Biochemist: The target is UPF0434 protein C7450_105185, from Pseudomonadota: MTNEPTSPANPASDEPSVAEGTRVDPKLLEILVCPLTKANLEYDAARQELISRPAKLAYPIRDGIPIMLPEEARSIE

The starting antibody Fv, numbered sequentially along each chain: VH: QVQLVQSGAEVKKPGASVKVSCKAFGYTFTDATIHWVRQAPGQGLEWVGWINPDDGYSRYAQKFQGRVTMTRDTSISTAYMELSRLRSDDTAVYYCARYLRSSSGEEDWYWGQGTMVTVSS VL: DIQMTQSPSSVSASVGDRVTIACQASQSISNYLNWYQQRPGKAPQLLIYKASNLYSGVPSRFSGSGSGTDFTLTINSLQPEDFATYYCQQLFDPPFTFGGGTKLEIK

In silico complex, binder last:
Amino acid sequence: MTNEPTSPANPASDEPSVAEGTRVDPKLLEILVCPLTKANLEYDAARQELISRPAKLAYPIRDGIPIMLPEEARSIE
Amino acid sequence: QVQLVQSGAEVKKPGASVKVSCKAFGYTFTDATIHWVRQAPGQGLEWVGWINPDDGYSRYAQKFQGRVTMTRDTSISTAYMELSRLRSDDTAVYYCARYLRSSSGEEDWYWGQGTMVTVSS
Amino acid sequence: DIQMTQSPSSVSASVGDRVTIACQASQSISNYLNWYQQRPGKAPQLLIYKASNLYSGVPSRFSGSGSGTDFTLTINSLQPEDFATYYCQQLFDPPFTFGGGTKLEIK
């Protein structure tokens, strides 16, 4: 007999934390890589960007959502 | 050399608006973000919001949402913060601060001289 | 919002003393923490970025440590010009909140 400590009222409530955050989900940061180089990205929170040093691109984060399209990225260097 | 020159002190009545300017020199204006921070007399620092001059994207602390607007004019390298429906607890020095990140990951924060905004009846 | 708790609120010390200032975040901010010095009547100036990196031109008697939620600024061999207020700021997630400040008074 498994005792469920608190009935999981439901998994249907994931959405508000992402939408409310306008913040980047930390779990998402761990798995994202540059679409061009597949290398890890550097998080620049104070500019809201994910930087690919090998590609010389900074991908914008808008409303907590990374925009991982090279044509939308800022050229760095 | 980098400079951020802010507009002069303002005295306002409750209910009015104020627009503070921050003119940038000595770097490419669109390469860095501008953050706005205020400090009430004898109090600590409070982050108000930021703007990316490149695309004009801005974000505000929740307490200012609906009362603050941050804009920029890239042709004159100037950022603006406008605060509306002023009340006495908005009395503070308002700073602009430029954030730039180098290719080696070094952070560079440069602060303007501050603009005193006094709200009194 | 991430709350930043800074302690002590003030400290009095003598020239040559070692002073330690603490800053605690309400949730992990990794190493996304800056320290600033503010002299009376002046704008803040960056001392330490990313918890432990000394900003260019800052004297080596300043050092920062910590990660996660607990951070420390240390001033070794306090000098008269170190009379100021010190602030931490988290730069992990907006709004980029500050600690309440620590006023350092030199005896």

Structural biologist: Every structure and binding outcome here is a prediction from a modeled interface, not a measurement.

Biochemist: What do heavy T to A at position 33 and heavy R to I at position 101 do?

Structural biologist: Heavy T33 hydrogen-bonds to the target's A46 backbone and rests against its R47; heavy R101 salt-bridges target E42 and contacts target D44. Predicted affinity is about unchanged, so the starting design remains our template. The pose shifts, alanine keeps only the R47 contact, and isoleucine hardly reaches the target. The lost bonds don't explain the tie, though the mutations could offset each other.

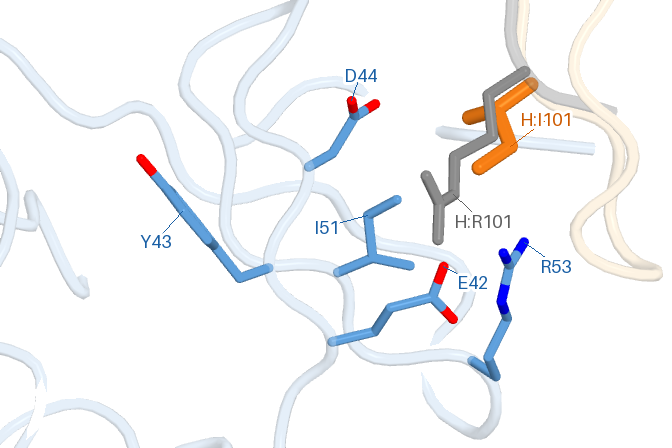
Heavy R (gray) to I (orange) at position 101, with target E42, D44 and R53 in blue. Only one of the repeated predictions is pictured each time, with dashes for its possible hydrogen bonds; only those that persist from model to model count as bonds in the text.

Biochemist: And heavy R to G at position 101 alone?

Structural biologist: The arginine lies against target E42 and D44, near the like-charged R53. Predicted affinity is much lower, with no reliable pose. Glycine probably leaves this acidic patch uncovered and loosens the loop.

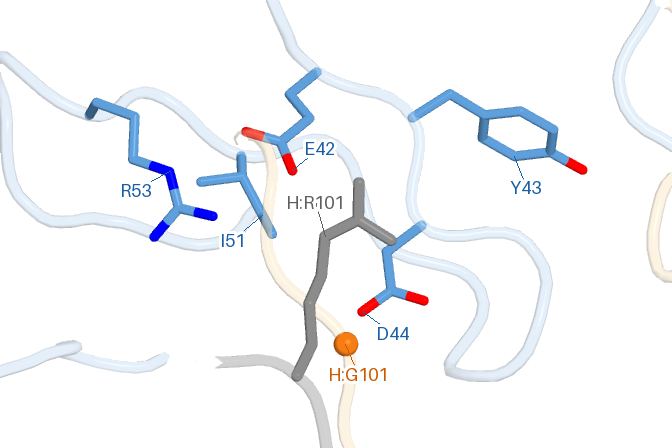
Heavy R to G at position 101, overlaid on the template pose near target E42 and D44.

Biochemist: What about light F to R at position 92 with light D to S at position 93?

Structural biologist: Light F92 contacts target P26 and makes a backbone hydrogen bond to target Y43, while light D93 touches target R23. The calculation strongly disfavors this mutant and cannot place it confidently. Extra positive charge near R23 may be responsible.

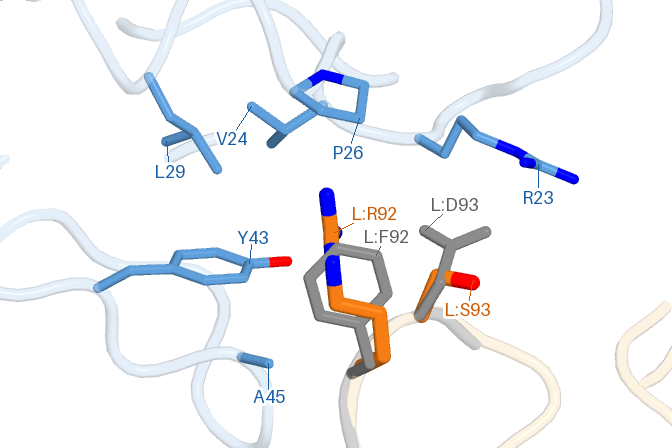
Light F to R at position 92 and D to S at position 93, overlaid on the template pose near target R23, P26 and Y43.

Biochemist: Heavy D to Q at position 31, plus heavy R to S at position 101?

Structural biologist: Heavy D31 bonds through its backbone to target R47, and heavy R101 pairs with target E42. The mutations are predicted to impair binding severely. No dependable pose emerges, but the glycine result suggests that a tiny residue at heavy 101 could be enough.

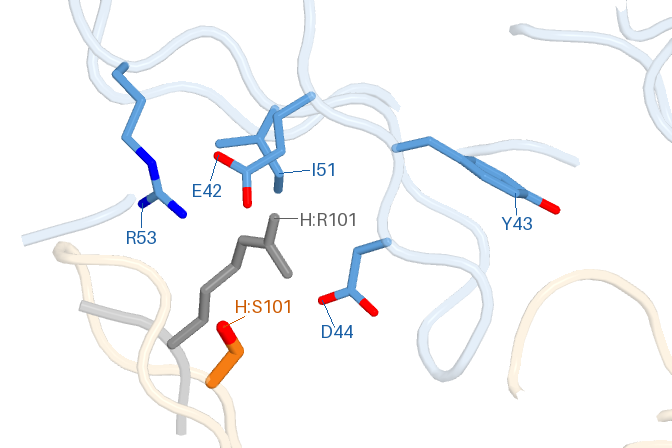
Heavy R to S at position 101, with target E42, D44 and R53.

Biochemist: How about heavy N to P at position 52 and heavy S to R at position 103?

Structural biologist: Heavy N52 hydrogen-bonds to target R47, and the heavy S103 backbone to target R53. Predicted affinity is lower, and the pose is uncertain. Proline may distort its loop, or the new arginine may repel R53.

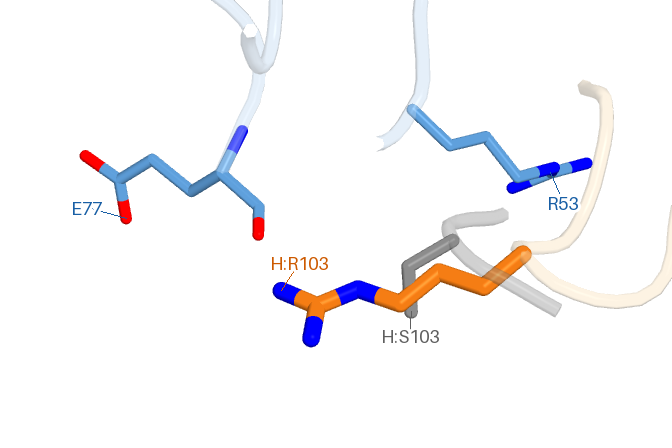
Heavy S to R at position 103, with target R53 and E77.

Biochemist: What does heavy Y to L at position 99 do?

Structural biologist: The tyrosine covers target D44 and A46 and hydrogen-bonds to D44. Leucine is strongly disfavored by the calculation, leaving no trustworthy pose. This site probably needs the ring's shape, its hydroxyl, or both.

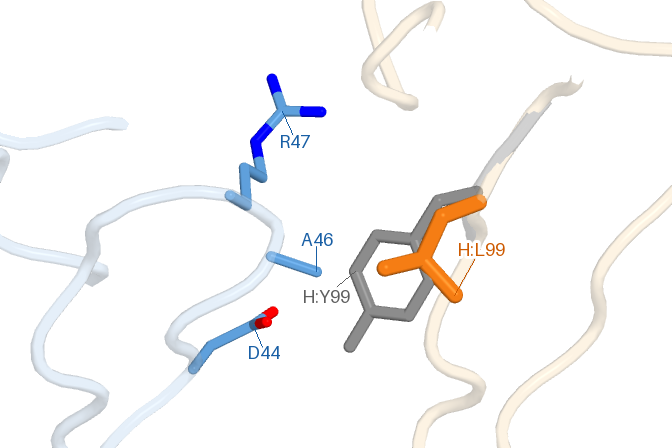
Heavy Y to L at position 99, overlaid on the template pose near target D44, A46 and R47.

Biochemist: And heavy D to E at position 54 with light F to I at position 92?

Structural biologist: Heavy D54 only grazes target R47 and R74; light F92 meets target P26 and Y43. Predicted affinity is higher, and this mutant becomes the template. In a shifted pose, heavy E54 salt-bridges R47, heavy N52 loses its bond there, and light I92 keeps the phenylalanine's contacts. Glutamate's longer reach may help, though neither mutation is isolated.

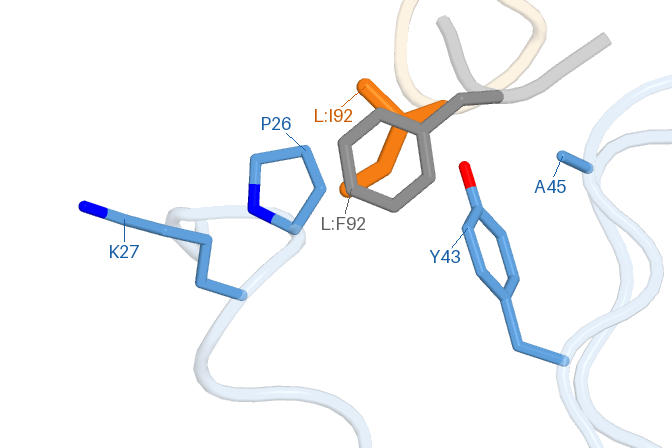
Light F to I at position 92, with target P26 and Y43.

Biochemist: Heavy N to K at position 52, together with light L to F at position 91?

Structural biologist: Heavy N52 now just brushes target R47, as light L91 does target A45 and A46. This pair is predicted to impair binding greatly, and its pose is unresolved. Lysine could repel R47, or phenylalanine could crowd the alanines.

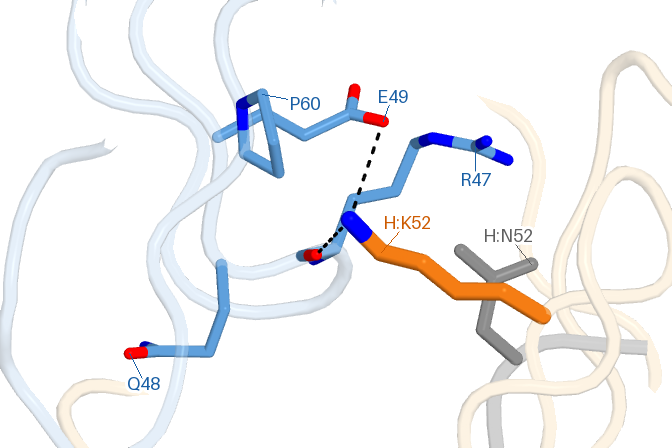
Heavy N to K at position 52, with target R47, Q48 and E49.

Biochemist: What happens with heavy W to L at position 109 and light Y to M at position 32?

Structural biologist: Heavy W109 sits against target A46, and light Y32 against target Y43 and A45. Predicted affinity is far lower, without a credible pose. Removing both rings probably takes away broad surfaces that cradle this stretch.

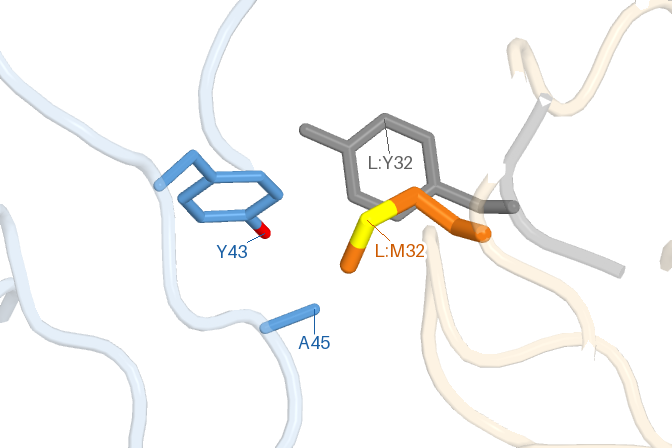
Light Y to M at position 32, with target Y43 and A45.

Biochemist: What about heavy T to A at position 33 by itself?

Structural biologist: The threonine still bonds to the target's A46 backbone and touches its R47. Alanine is favored by the calculation and joins the template. The A46 bond goes, but the R47 packing stays, and heavy N52 and the heavy T30 backbone regain hydrogen bonds to R47. A smaller neighbor seems to let that arginine settle better.

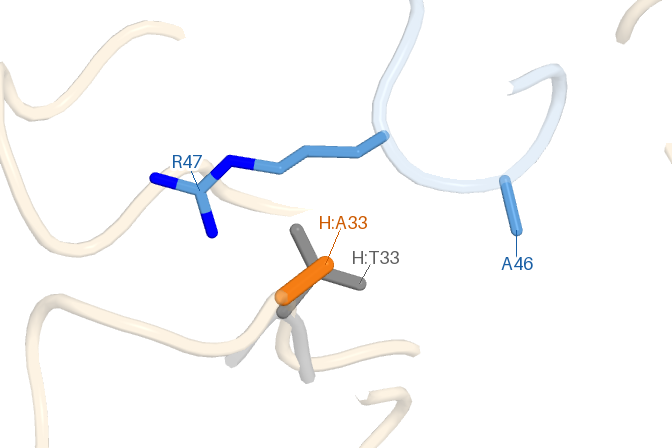
Heavy T to A at position 33, with target A46 and R47.

Biochemist: And light L to Y at position 91 with light I to F at position 92?

Structural biologist: Light L91 skims target A45 and A46, while light I92 contacts target P26 and Y43. Predicted affinity comes out lower. Tyrosine remains marginal, and phenylalanine adds packing against Y43. Other bonds form, but those from heavy E54 to target R47 and light Y32 to target E30 disappear, perhaps outweighing the gains.

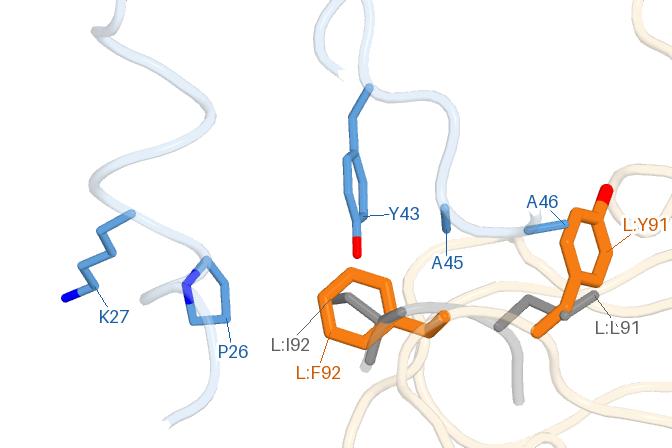
Light L to Y at position 91 and I to F at position 92, with target P26, Y43, A45 and A46.

Biochemist: Heavy E to D at position 54, plus heavy R to G at position 101?

Structural biologist: Heavy E54 salt-bridges target R47 and R74, and heavy R101 does the same with target E42. The calculation heavily disfavors the mutant and settles on no clear pose. Given its earlier effect alone, glycine could account for that.

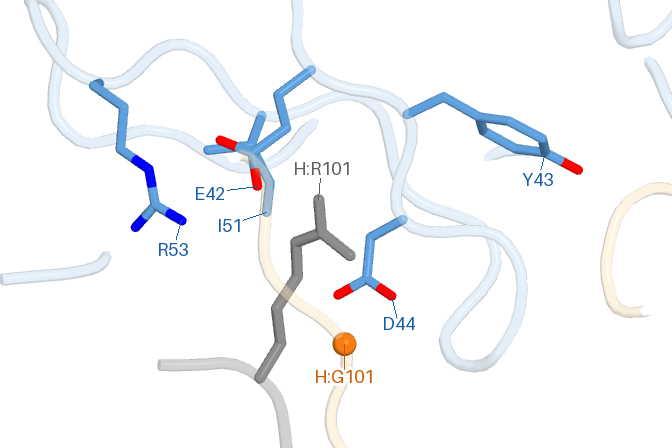
Heavy R to G at position 101, overlaid on the template pose near target E42, D44 and R53.

Biochemist: How does heavy S to R at position 102 fare?

Structural biologist: The serine's backbone hydrogen-bonds to target R53. The mutation is predicted to impair binding. That bond survives and heavy R101 gains a salt bridge to target D44, but light chain contacts with target E30 and P26 are lost. The cost may be indirect; the local contacts don't explain it.

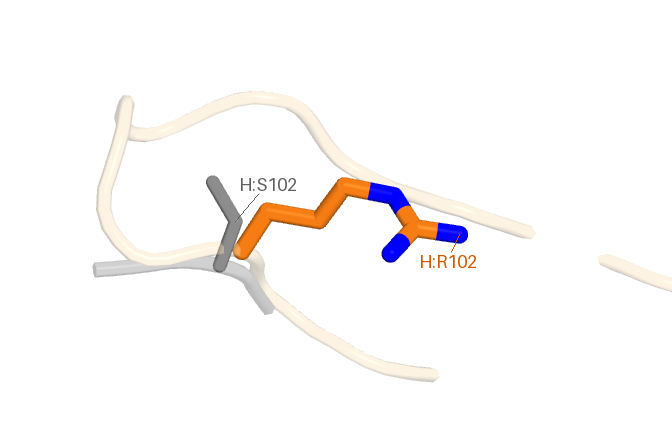
Heavy S to R at position 102, with the template overlaid on the mutant's pose and no target residue close enough to draw.

Biochemist: What about heavy Y to E at position 57 and heavy Y to W at position 99?

Structural biologist: Heavy Y57 lies against target R62 and bonds to target D63; heavy Y99 spans target D44, A46 and R47. Predicted affinity is much lower, with no reliable placement. Glutamate may repel D63, while tryptophan is bulkier and lacks the hydroxyl for D44.

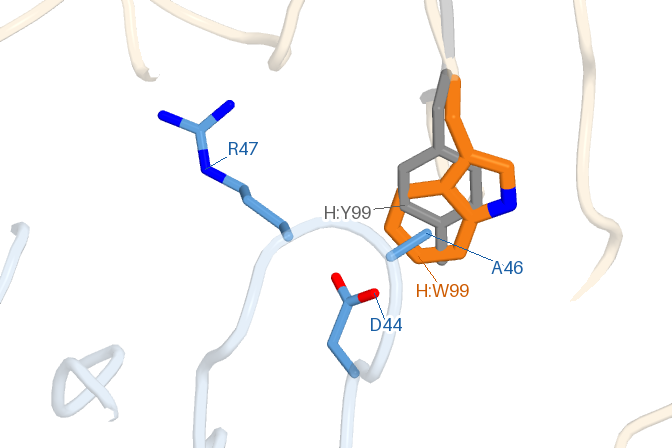
Heavy Y to W at position 99, overlaid on the template pose near target D44, A46 and R47.

Biochemist: And heavy A to Q at position 33 with heavy Y to N at position 99?

Structural biologist: Both old residues touch target R47, and the tyrosine also bonds to target D44. This mutant is sharply disfavored by the calculation. Its pose is uncertain, but glutamine could crowd R47, and asparagine is probably too short to replace the ring.

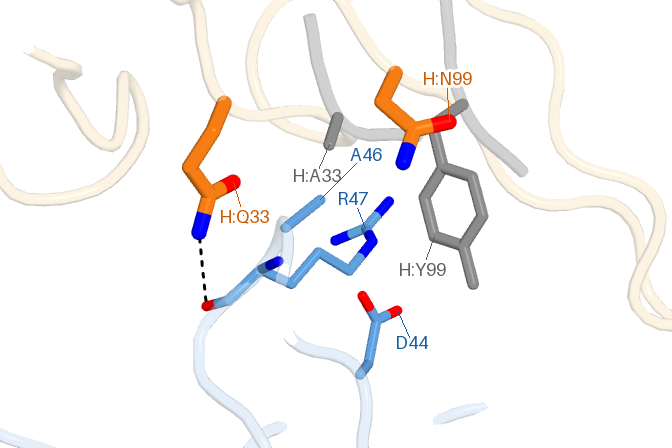
Heavy A to Q at position 33 and Y to N at position 99, with target D44, A46 and R47.

Biochemist: Light S to R at position 28, with light L to I at position 91?

Structural biologist: Light S28 rests on target K27, and light L91 scarcely meets target A45 and A46. The pair gives lower predicted affinity. Isoleucine now presses against A46, but arginine only grazes target R23. Losing the salt bridges from heavy E54 to target R47 and heavy R59 to target D63 may contribute.

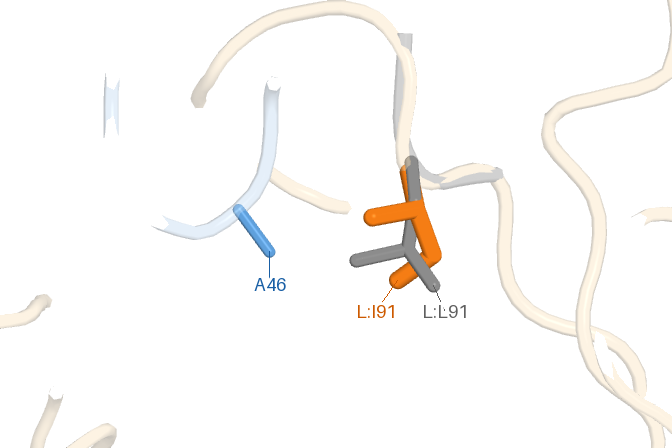
Light L to I at position 91 beside target A46, with the template overlaid on the mutant's pose.

Biochemist: What do heavy D to R at position 55 and heavy R to W at position 59 do?

Structural biologist: Heavy D55 pairs with target R62, and heavy R59 with target D63. The mutations are predicted to impair binding markedly, and no convincing pose remains. Both salt bridges presumably go, with a positive charge now facing R62.

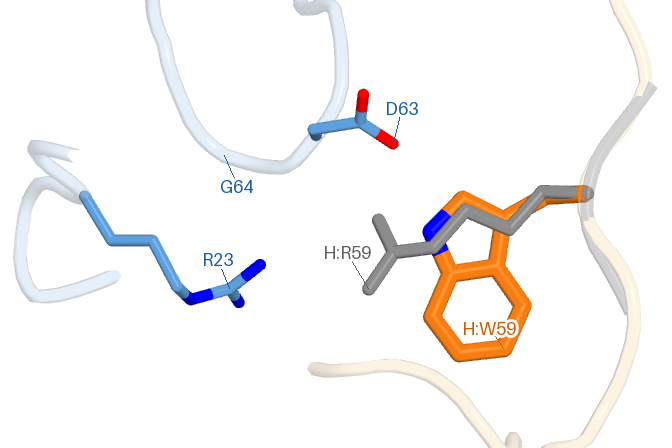
Heavy R to W at position 59, overlaid on the template pose near target R23, D63 and G64.

Biochemist: And heavy N to E at position 52 with heavy R to Q at position 59?

Structural biologist: Heavy N52 hydrogen-bonds to target R47; heavy R59 pairs with target D63 but sits near target R23. This mutant is predicted to improve binding and becomes the template. Heavy E52 takes over the R47 salt bridge from heavy E54, despite nearby target E49, while glutamine just brushes target Q48. Heavy R101 also gains a salt bridge to target D44. Better pairing with R47 or less repulsion from R23 could explain it, but the effects aren't separated.

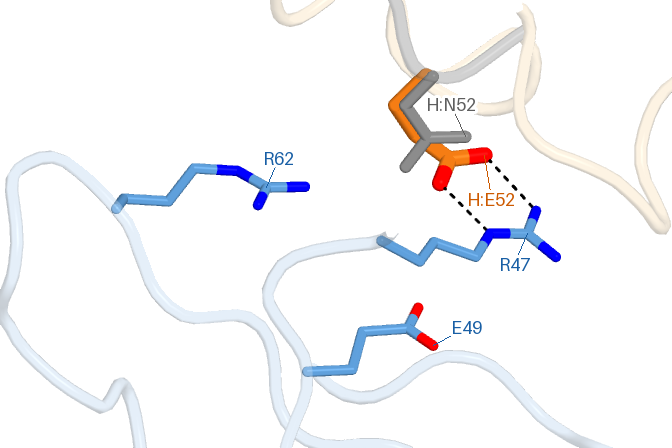
Heavy N to E at position 52, with target R47, E49 and R62.

Biochemist: Which design is best overall?

Structural biologist: This template, with far higher predicted affinity than the start. It carries heavy A33, E52, E54 and Q59, and light I92: VH: QVQLVQSGAEVKKPGASVKVSCKAFGYTFTDAAIHWVRQAPGQGLEWVGWIEPEDGYSQYAQKFQGRVTMTRDTSISTAYMELSRLRSDDTAVYYCARYLRSSSGEEDWYWGQGTMVTVSS VL: DIQMTQSPSSVSASVGDRVTIACQASQSISNYLNWYQQRPGKAPQLLIYKASNLYSGVPSRFSGSGSGTDFTLTINSLQPEDFATYYCQQLIDPPFTFGGGTKLEIK

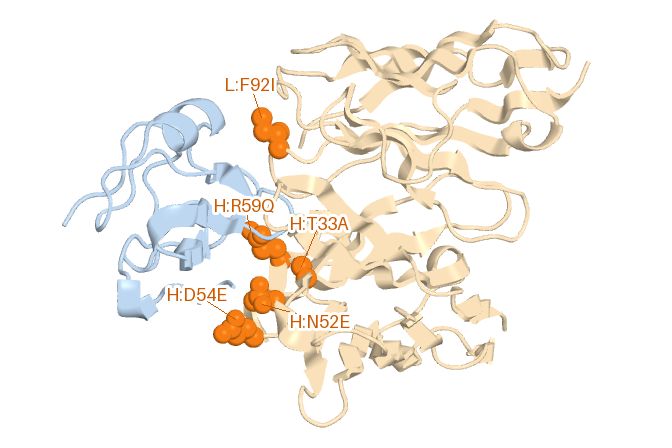
The final complex, with the target pale blue, the binder pale orange and the mutated side chains as orange spheres.

Biochemist: So what does this target want from a binder?

Structural biologist: The predictions favor acids facing its arginines: heavy E52 at target R47, heavy E54 at target R74 and heavy D55 at target R62. They favor a small alanine at heavy 33 beside R47, and heavy Y99 and R101 over the target's acidic E42 and D44 patch. Single mutations support those three choices most directly.

The favored model also surrounds the target's A45 to Q48 stretch with rings, including heavy H35, W50 and W109 and light F96. Heavy Y57 meets target R62 and D63, light Y32 covers target Y43, and hydrophobic light I92 rests on target P26.

The predictions argue against tiny residues at heavy 101, replacing heavy Y99, and arginine at heavy 102. Less certainly, since the mutations come in pairs, they disfavor stripping out heavy Y57, heavy W109 or light Y32, and adding positive charge near the target's arginines.